Side-chain replacements in a minibinder against bacterial lactoylglutathione lyase

The binder covers a surface of lactoylglutathione lyase formed mainly by two helical stretches, one early in the chain and one much later. Both mix charged side chains with serine and isoleucine.

Target sequence: MSEFRFLHTMIRVFDLDKSISFYTDILGMKLLRKSDYPDGKFTLAFVGYGGEEDHTVIELTHNWDQSEPYEIGNGFGHLALGVPDIYKTCESLRISGAKIVREPGPMKHGKTVIAFIEDPDGYKIELIEKK

Starting binder, 94 residues: GEENLSPEERKELAKKLARKYARRLRKAAFRFVDAVMEAKEKGKSKKEVKKEYKKFLKELKKYNKYKKKYGKDFFDYPNNAGDAGEELFKKYLN

Predicted structure:
């Protein structure tokens, strides 16, 4: 039916080194590749839990001329990550300096336990417990 | 040594050290949280929690030493790890 594959989602980041550290050192992703594009004055970094050939990954885009933090606006929702033990994960994230914007707990209309954190630029990330 | 580094080389060294010691601190924080959760679930041992807290504080001290040495070239996170760790430890004891 469909021959499409979801390769990546892209977010613009103000401080690329800080974002790479957040997604790799805090969230446990791997830095898959990082490339400078001088003609366009930007750097791309790809982070993920698996290879680009068979996993959907995150593209972190740093524009060299960006002088102010990005305004995300009201249209972006969130990314979502599955975690095996959400309460333990959130305590570890808190101690690691991650911003928890919704404490872990069950959804109002279900048994699924979720939490929300923010990355360095303020992009919201939903954590969903997956045993 | 380090005294022979250009400003750019010193900045890159600082970033490399920041990533290294942030990862070490995160591992120690994770082990400490693990110990707290296990103790709460099984109704026990302050000894293991205290041991892991001390290891966490040791890694935090190392991280802060490099942060002080390299200043603005060192990543400014995790900024509040000491306060968060102390709060978790106090919460376990109470």
């Amino acid at each position: 039916m469909s021959e499409f594959r979801f390769l990546h989602t892209m977010i613009r980041v103000f401080d690329l080194d800080k974002s790479i550290s957040f997604y790799t050192d805090i969230l446990g992703m791997k830095l898959l590749r990082k490339s400078d594009y001088p003609d366009g004055k930007f750097t791309l970094a790809f982070v993920g839990y698996g290879g680009e050939e068979d996993h959907t990954v995150i593209e972190l885009t740093h524009n060299w001329d960006q002088s102010e933090p990005y305004e995300i606006g009201n249209g972006f929702g969130h990314l979502a990550l599955g975690v095996p033990d959400i309460y333990k994960t959130c305590e570890s994230l808190r101690i690691s300096g991650a911003k928890i914007v919704r404490e872990p707990g069950p959804m109002k209309h279900g048994k699924t336990v979720i939490a929300f954190i923010e990355d360095p630029d303020g992009y919201k990330i939903e954590l969903i417990e997956k045993k | 040594g380090e005294e022979n580094l250009s400003p750019e080389e010193r900045k890159e060294l600082a970033k490399k050290l920041a990533r290294k010691y942030a990862r070490r601190l995160r591992k120690a924080a994770f082990r400490f949280v693990d110990a707290v959760m296990e103790a709460k679930e099984k109704g026990k041992s302050k000894k293991e929690v205290k041991k892991e807290y001390k290891k966490f504080l040791k890694e935090l001290k190392k991280y802060n030493k490099y942060k002080k040495k390299y200043g603005k070239d060192f990543f400014d996170y995790p900024n509040n790890a000491g306060d968060a760790g102390e709060e978790l430890f106090k919460k376990y004891l109470n």

Every structure and effect described here is computed, and none is measured at the bench. Each candidate is made from the parent sequence, the best design so far, and compared with it.

The first candidate changes A to L at position 22 in binder helix 1, where alanine has no steady target contact. This is predicted to stabilize the complex greatly, and it becomes the parent sequence. Leucine has no steady contact either, but binder R19 gains a salt bridge to target D17, binder R26 a hydrogen bond to target S21, and binder F30 a contact with target I26. The larger side chain may act indirectly, by adjusting how the helix sits.

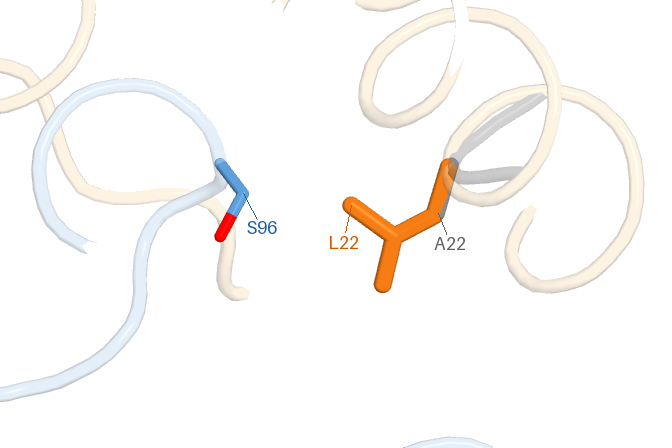
A to L at position 22 with target S96, the old binder laid onto the new pose, with the old side chain gray, the new one orange and target residues blue. Only one of the repeated predictions is pictured each time, with dashes for its possible hydrogen bonds; the text follows the consensus of the predictions, so the two can differ.

Next comes A to I at position 84 in helix 3, where alanine rests against target R94. The replacement is predicted to destabilize the complex and is dropped. Isoleucine reaches target I95 as well, but binder A81 loses I95 and binder Y77 loses target G97, suggesting that the branched side chain displaces its neighbours.

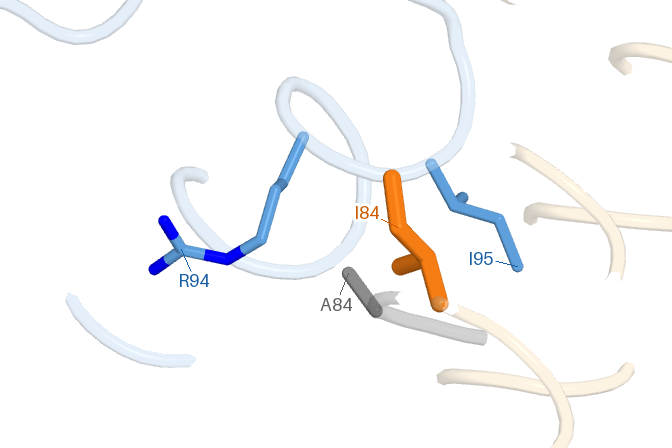
A to I at position 84, with target R94 and I95.

Binder P78, in a loop, lies against target G97. Changing P to T at position 78 is predicted to destabilize the complex, so proline stays. Threonine only grazes target S96 and G97, and the pose shifts. The rigid proline ring probably helps shape this loop.

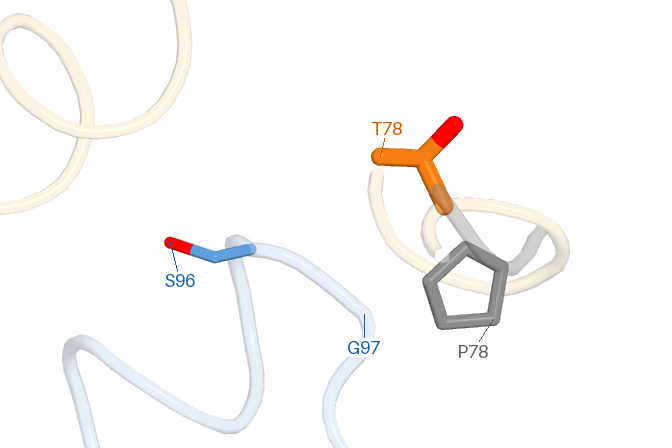
P to T at position 78, with target S96 and G97 and the old binder overlaid on the new pose.

A to M at position 81 lengthens a helix 3 residue that touches target I95. Strong destabilization is predicted, and the parent sequence stands. Methionine spreads over target I95, S96 and G97, while binder Y77 loses its hydrogen bond to the I95 backbone. The added bulk seems to disrupt better interactions than it makes.

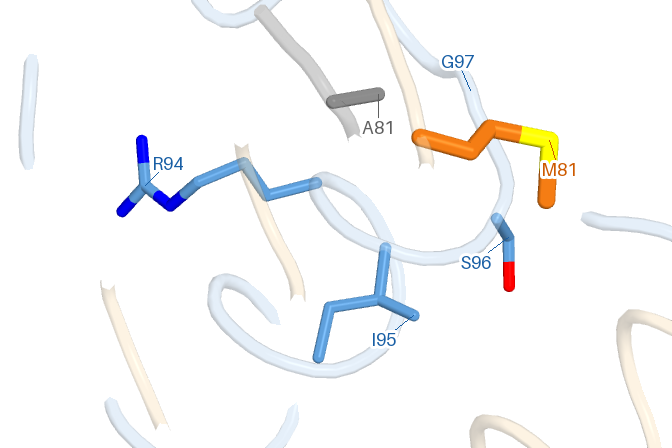
A to M at position 81, with target R94, I95, S96 and G97.

In helix 1, binder R23 forms a salt bridge with target D25. R to Y at position 23 is predicted to destabilize the complex greatly and is set aside. Tyrosine hardly reaches D25, and the lost charge pairing is the likely cost.

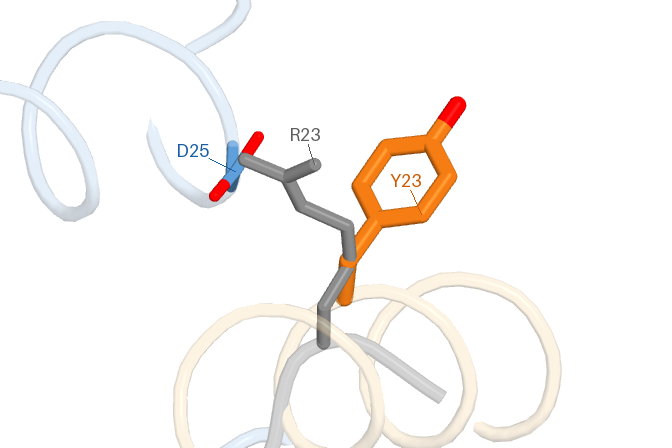
R to Y at position 23, with target D25.

The next candidate combines M to F at position 37 in helix 1 with G to A at position 85 in helix 3. The methionine contacts target K88 and E91, and the glycine just brushes target I95. Together they are predicted to stabilize the complex, and both enter the parent sequence. Phenylalanine keeps the old contacts and adds target Y87, while alanine settles against I95. Broader aromatic packing and alanine's preference for helices could each help, but their contributions cannot be separated.

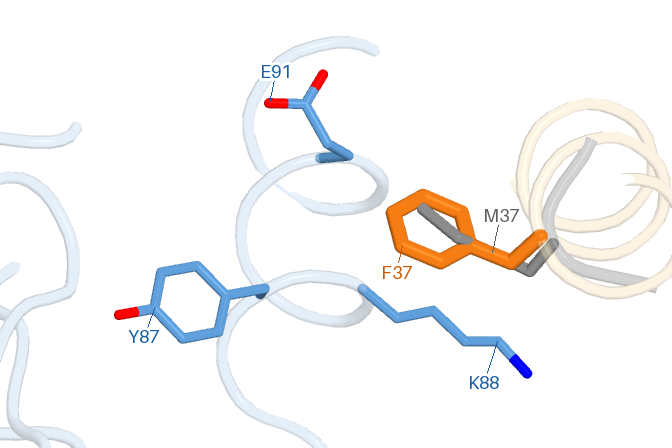
M to F at position 37, with target Y87, K88 and E91.

R to P at position 23 replaces the arginine that lies against target D25 and pairs with its charge. The prediction is a large destabilization, so arginine remains. Proline scarcely meets D25. Like tyrosine it gives up the salt bridge, and it may also distort helix 1.

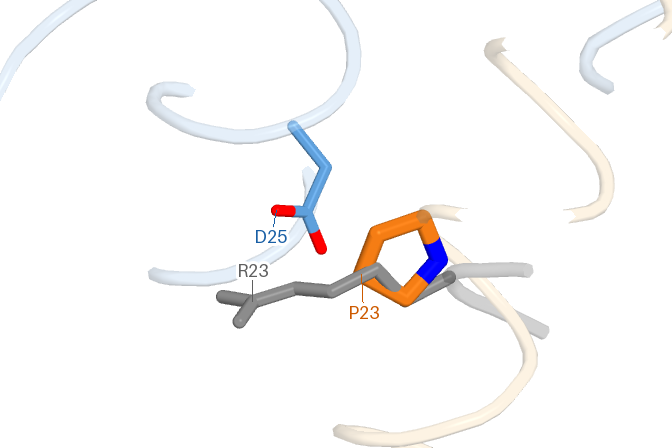
R to P at position 23, with target D25.

Binder loop residue Y77 hydrogen-bonds to the backbone of target I95 and leans on target S96. With Y to R at position 77, the complex is predicted to be destabilized, and the candidate is dropped. Arginine finds no lasting contact, perhaps because a flexible chain cannot place a hydrogen bond donor as the ring does.

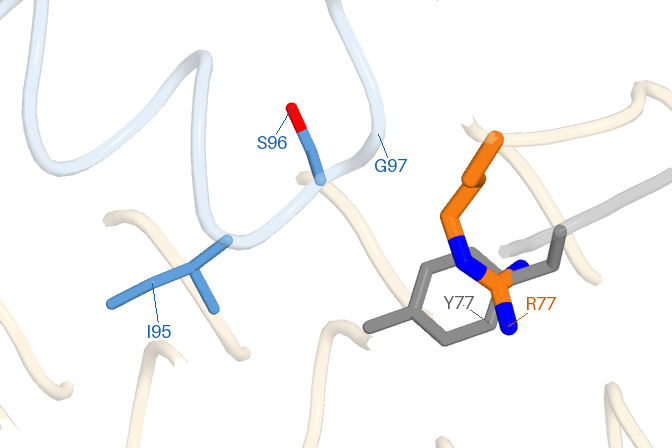
Y to R at position 77, with target I95, S96 and G97.

N to G at position 80 alters a loop residue with no steady hold on the target. It is predicted to destabilize the complex and is not kept. Glycine makes no steady contact either, so the contacts offer no explanation. Added loop flexibility is one possibility.

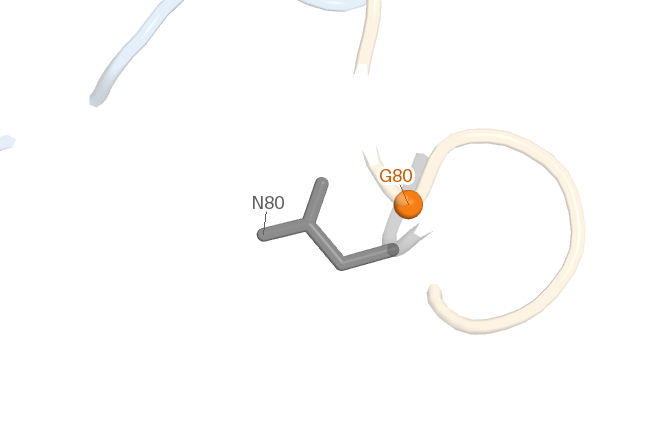
N to G at position 80, with no target residue near enough to draw.

F to R at position 37 exchanges the ring that covers target Y87, K88 and E91. This is predicted to destabilize the complex severely, and phenylalanine stays. Arginine still touches K88 and forms a salt bridge with target D85, but leaves Y87 and E91. The new charge pair apparently cannot repay the lost packing.

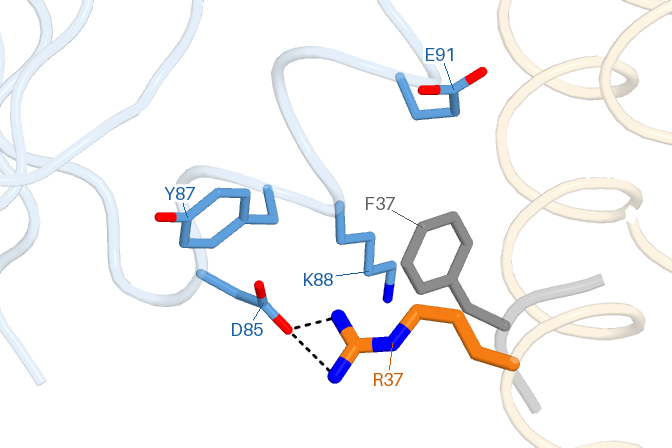
F to R at position 37, with target D85, Y87, K88 and E91.

K to E at position 11 reverses a helix 1 charge that has no steady target partner. The replacement is predicted to stabilize the complex and joins the parent sequence. Glutamate also stays off the target. Binder K15 now lies against target D17 and binder R19 hydrogen-bonds to target T24, although binder E12 approaches the like charge of D17. These mixed changes leave the cause unclear, and the effect is probably indirect.

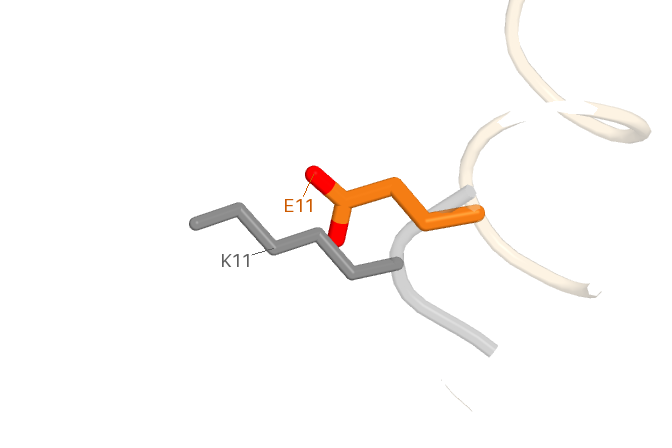
K to E at position 11, with no target residue near enough to draw.

Another candidate pairs D to Y at position 76 in the loop with L to R at position 88 in helix 3. The aspartate forms a salt bridge with target K18, and the leucine touches target E91. Strong destabilization of the complex is predicted, and neither is kept. Tyrosine meets K18 without pairing charges, while arginine bridges to E91 and touches target I95. Binder R26 also loses its hydrogen bond to target S21. The lost polar interactions may outweigh the gains, but either replacement could be responsible.

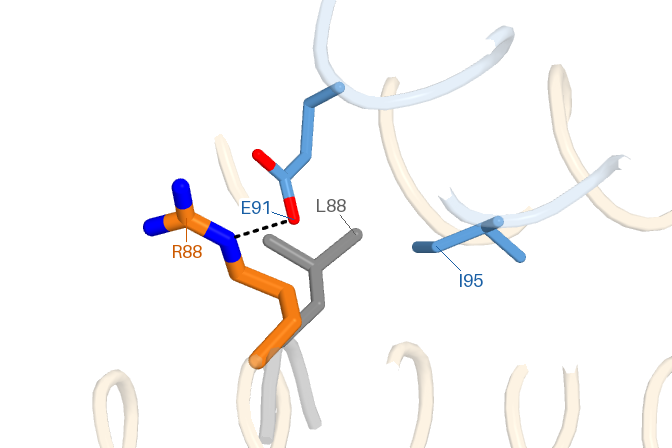
L to R at position 88, with target E91 and I95.

Binder A85 sits against target I95. A to V at position 85 is predicted to destabilize the complex, leaving the parent sequence unchanged. Valine keeps that contact, but binder A84 loses target R94. A branched side chain may be too wide here, and it suits a helix less well.

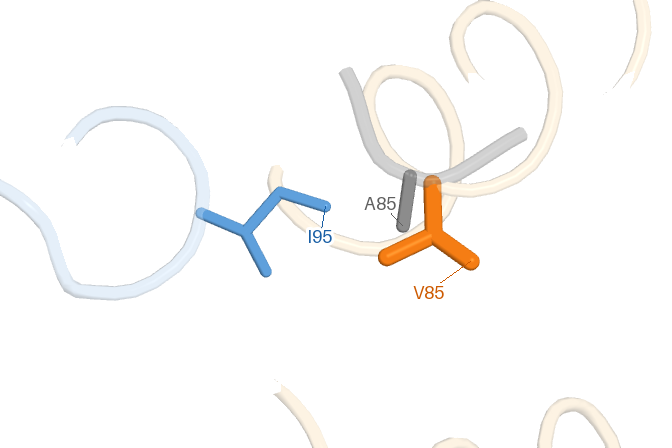
A to V at position 85, with target I95.

L to M at position 93 changes a helix 3 residue without steady target contact. The complex is predicted to be destabilized, so leucine is retained. Methionine likewise stays clear of the target, yet binder K15 loses its salt bridge to target D17. No direct contact explains this, though altered packing within the binder might.

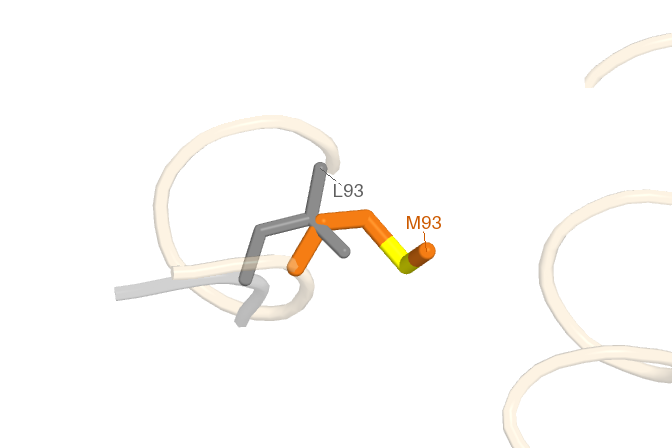
L to M at position 93, with no target residue near enough to draw.

The current parent sequence then receives Y to R at position 77. Here tyrosine contacts target S96 and G97 and hydrogen-bonds to the backbone of target I95. The predicted destabilization is large this time, and tyrosine stays. Arginine only skims S96 and G97, and binder R26 loses its hydrogen bond to the S96 backbone. Both candidates at this position suggest that tyrosine anchors the loop.

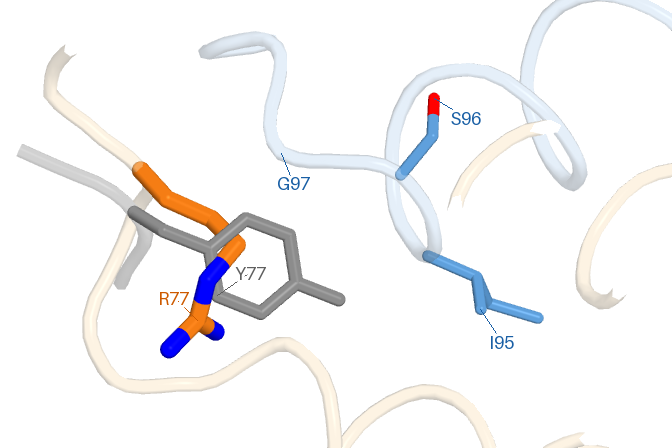
Y to R at position 77, with target I95, S96 and G97.

F to Y at position 30 adds a hydroxyl to a helix 1 ring resting on target S92. This is predicted to destabilize the complex and is not adopted. Tyrosine keeps S92 and hydrogen-bonds to the backbone of target D25 and I26. Taking the hydroxyl out of water may cost more than those bonds return.

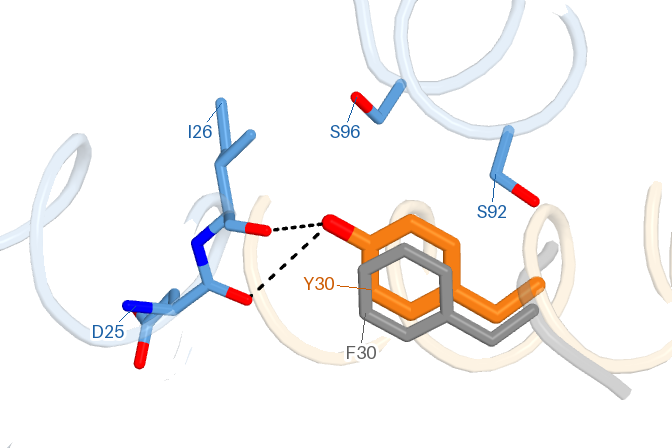
F to Y at position 30, with target D25, I26, S92 and S96.

The best design carries K to E at position 11, A to L at position 22, M to F at position 37 and G to A at position 85. Together these are predicted to stabilize the complex greatly relative to the start, and the interface is modelled with confidence.

Final binder: GEENLSPEEREELAKKLARKYLRRLRKAAFRFVDAVFEAKEKGKSKKEVKKEYKKFLKELKKYNKYKKKYGKDFFDYPNNAGDAAEELFKKYLN

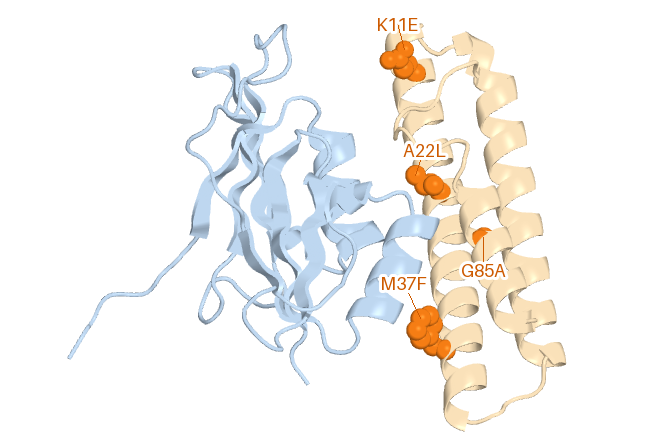
The whole final complex, with the target pale blue, the binder pale orange and side chains that differ from the start as orange spheres.

The predictions favor a binder that surrounds target I95 with nonpolar side chains, here binder A29, F32, F56 and A85, and keeps alanine at binder positions 81, 84 and 85. They favor binder F37 over target Y87, K88 and E91, binder F30 against target S92, and binder Y77 and P78 where the target helix ends at G97.

Around this core, the favored design pairs opposite charges: binder K15 with target D17, binder R19 and R23 with target D25, binder D76 with target K18, and binder D34 with target K88. Of these, only R23 is tested alone. Binder L22 and E11 are preferred despite having no steady target contact. The predictions argue against enlarging the helix 3 alanines, trading the rings at positions 37 and 77 for arginine, adding a hydroxyl at position 30, giving up R23, or making the loop more flexible.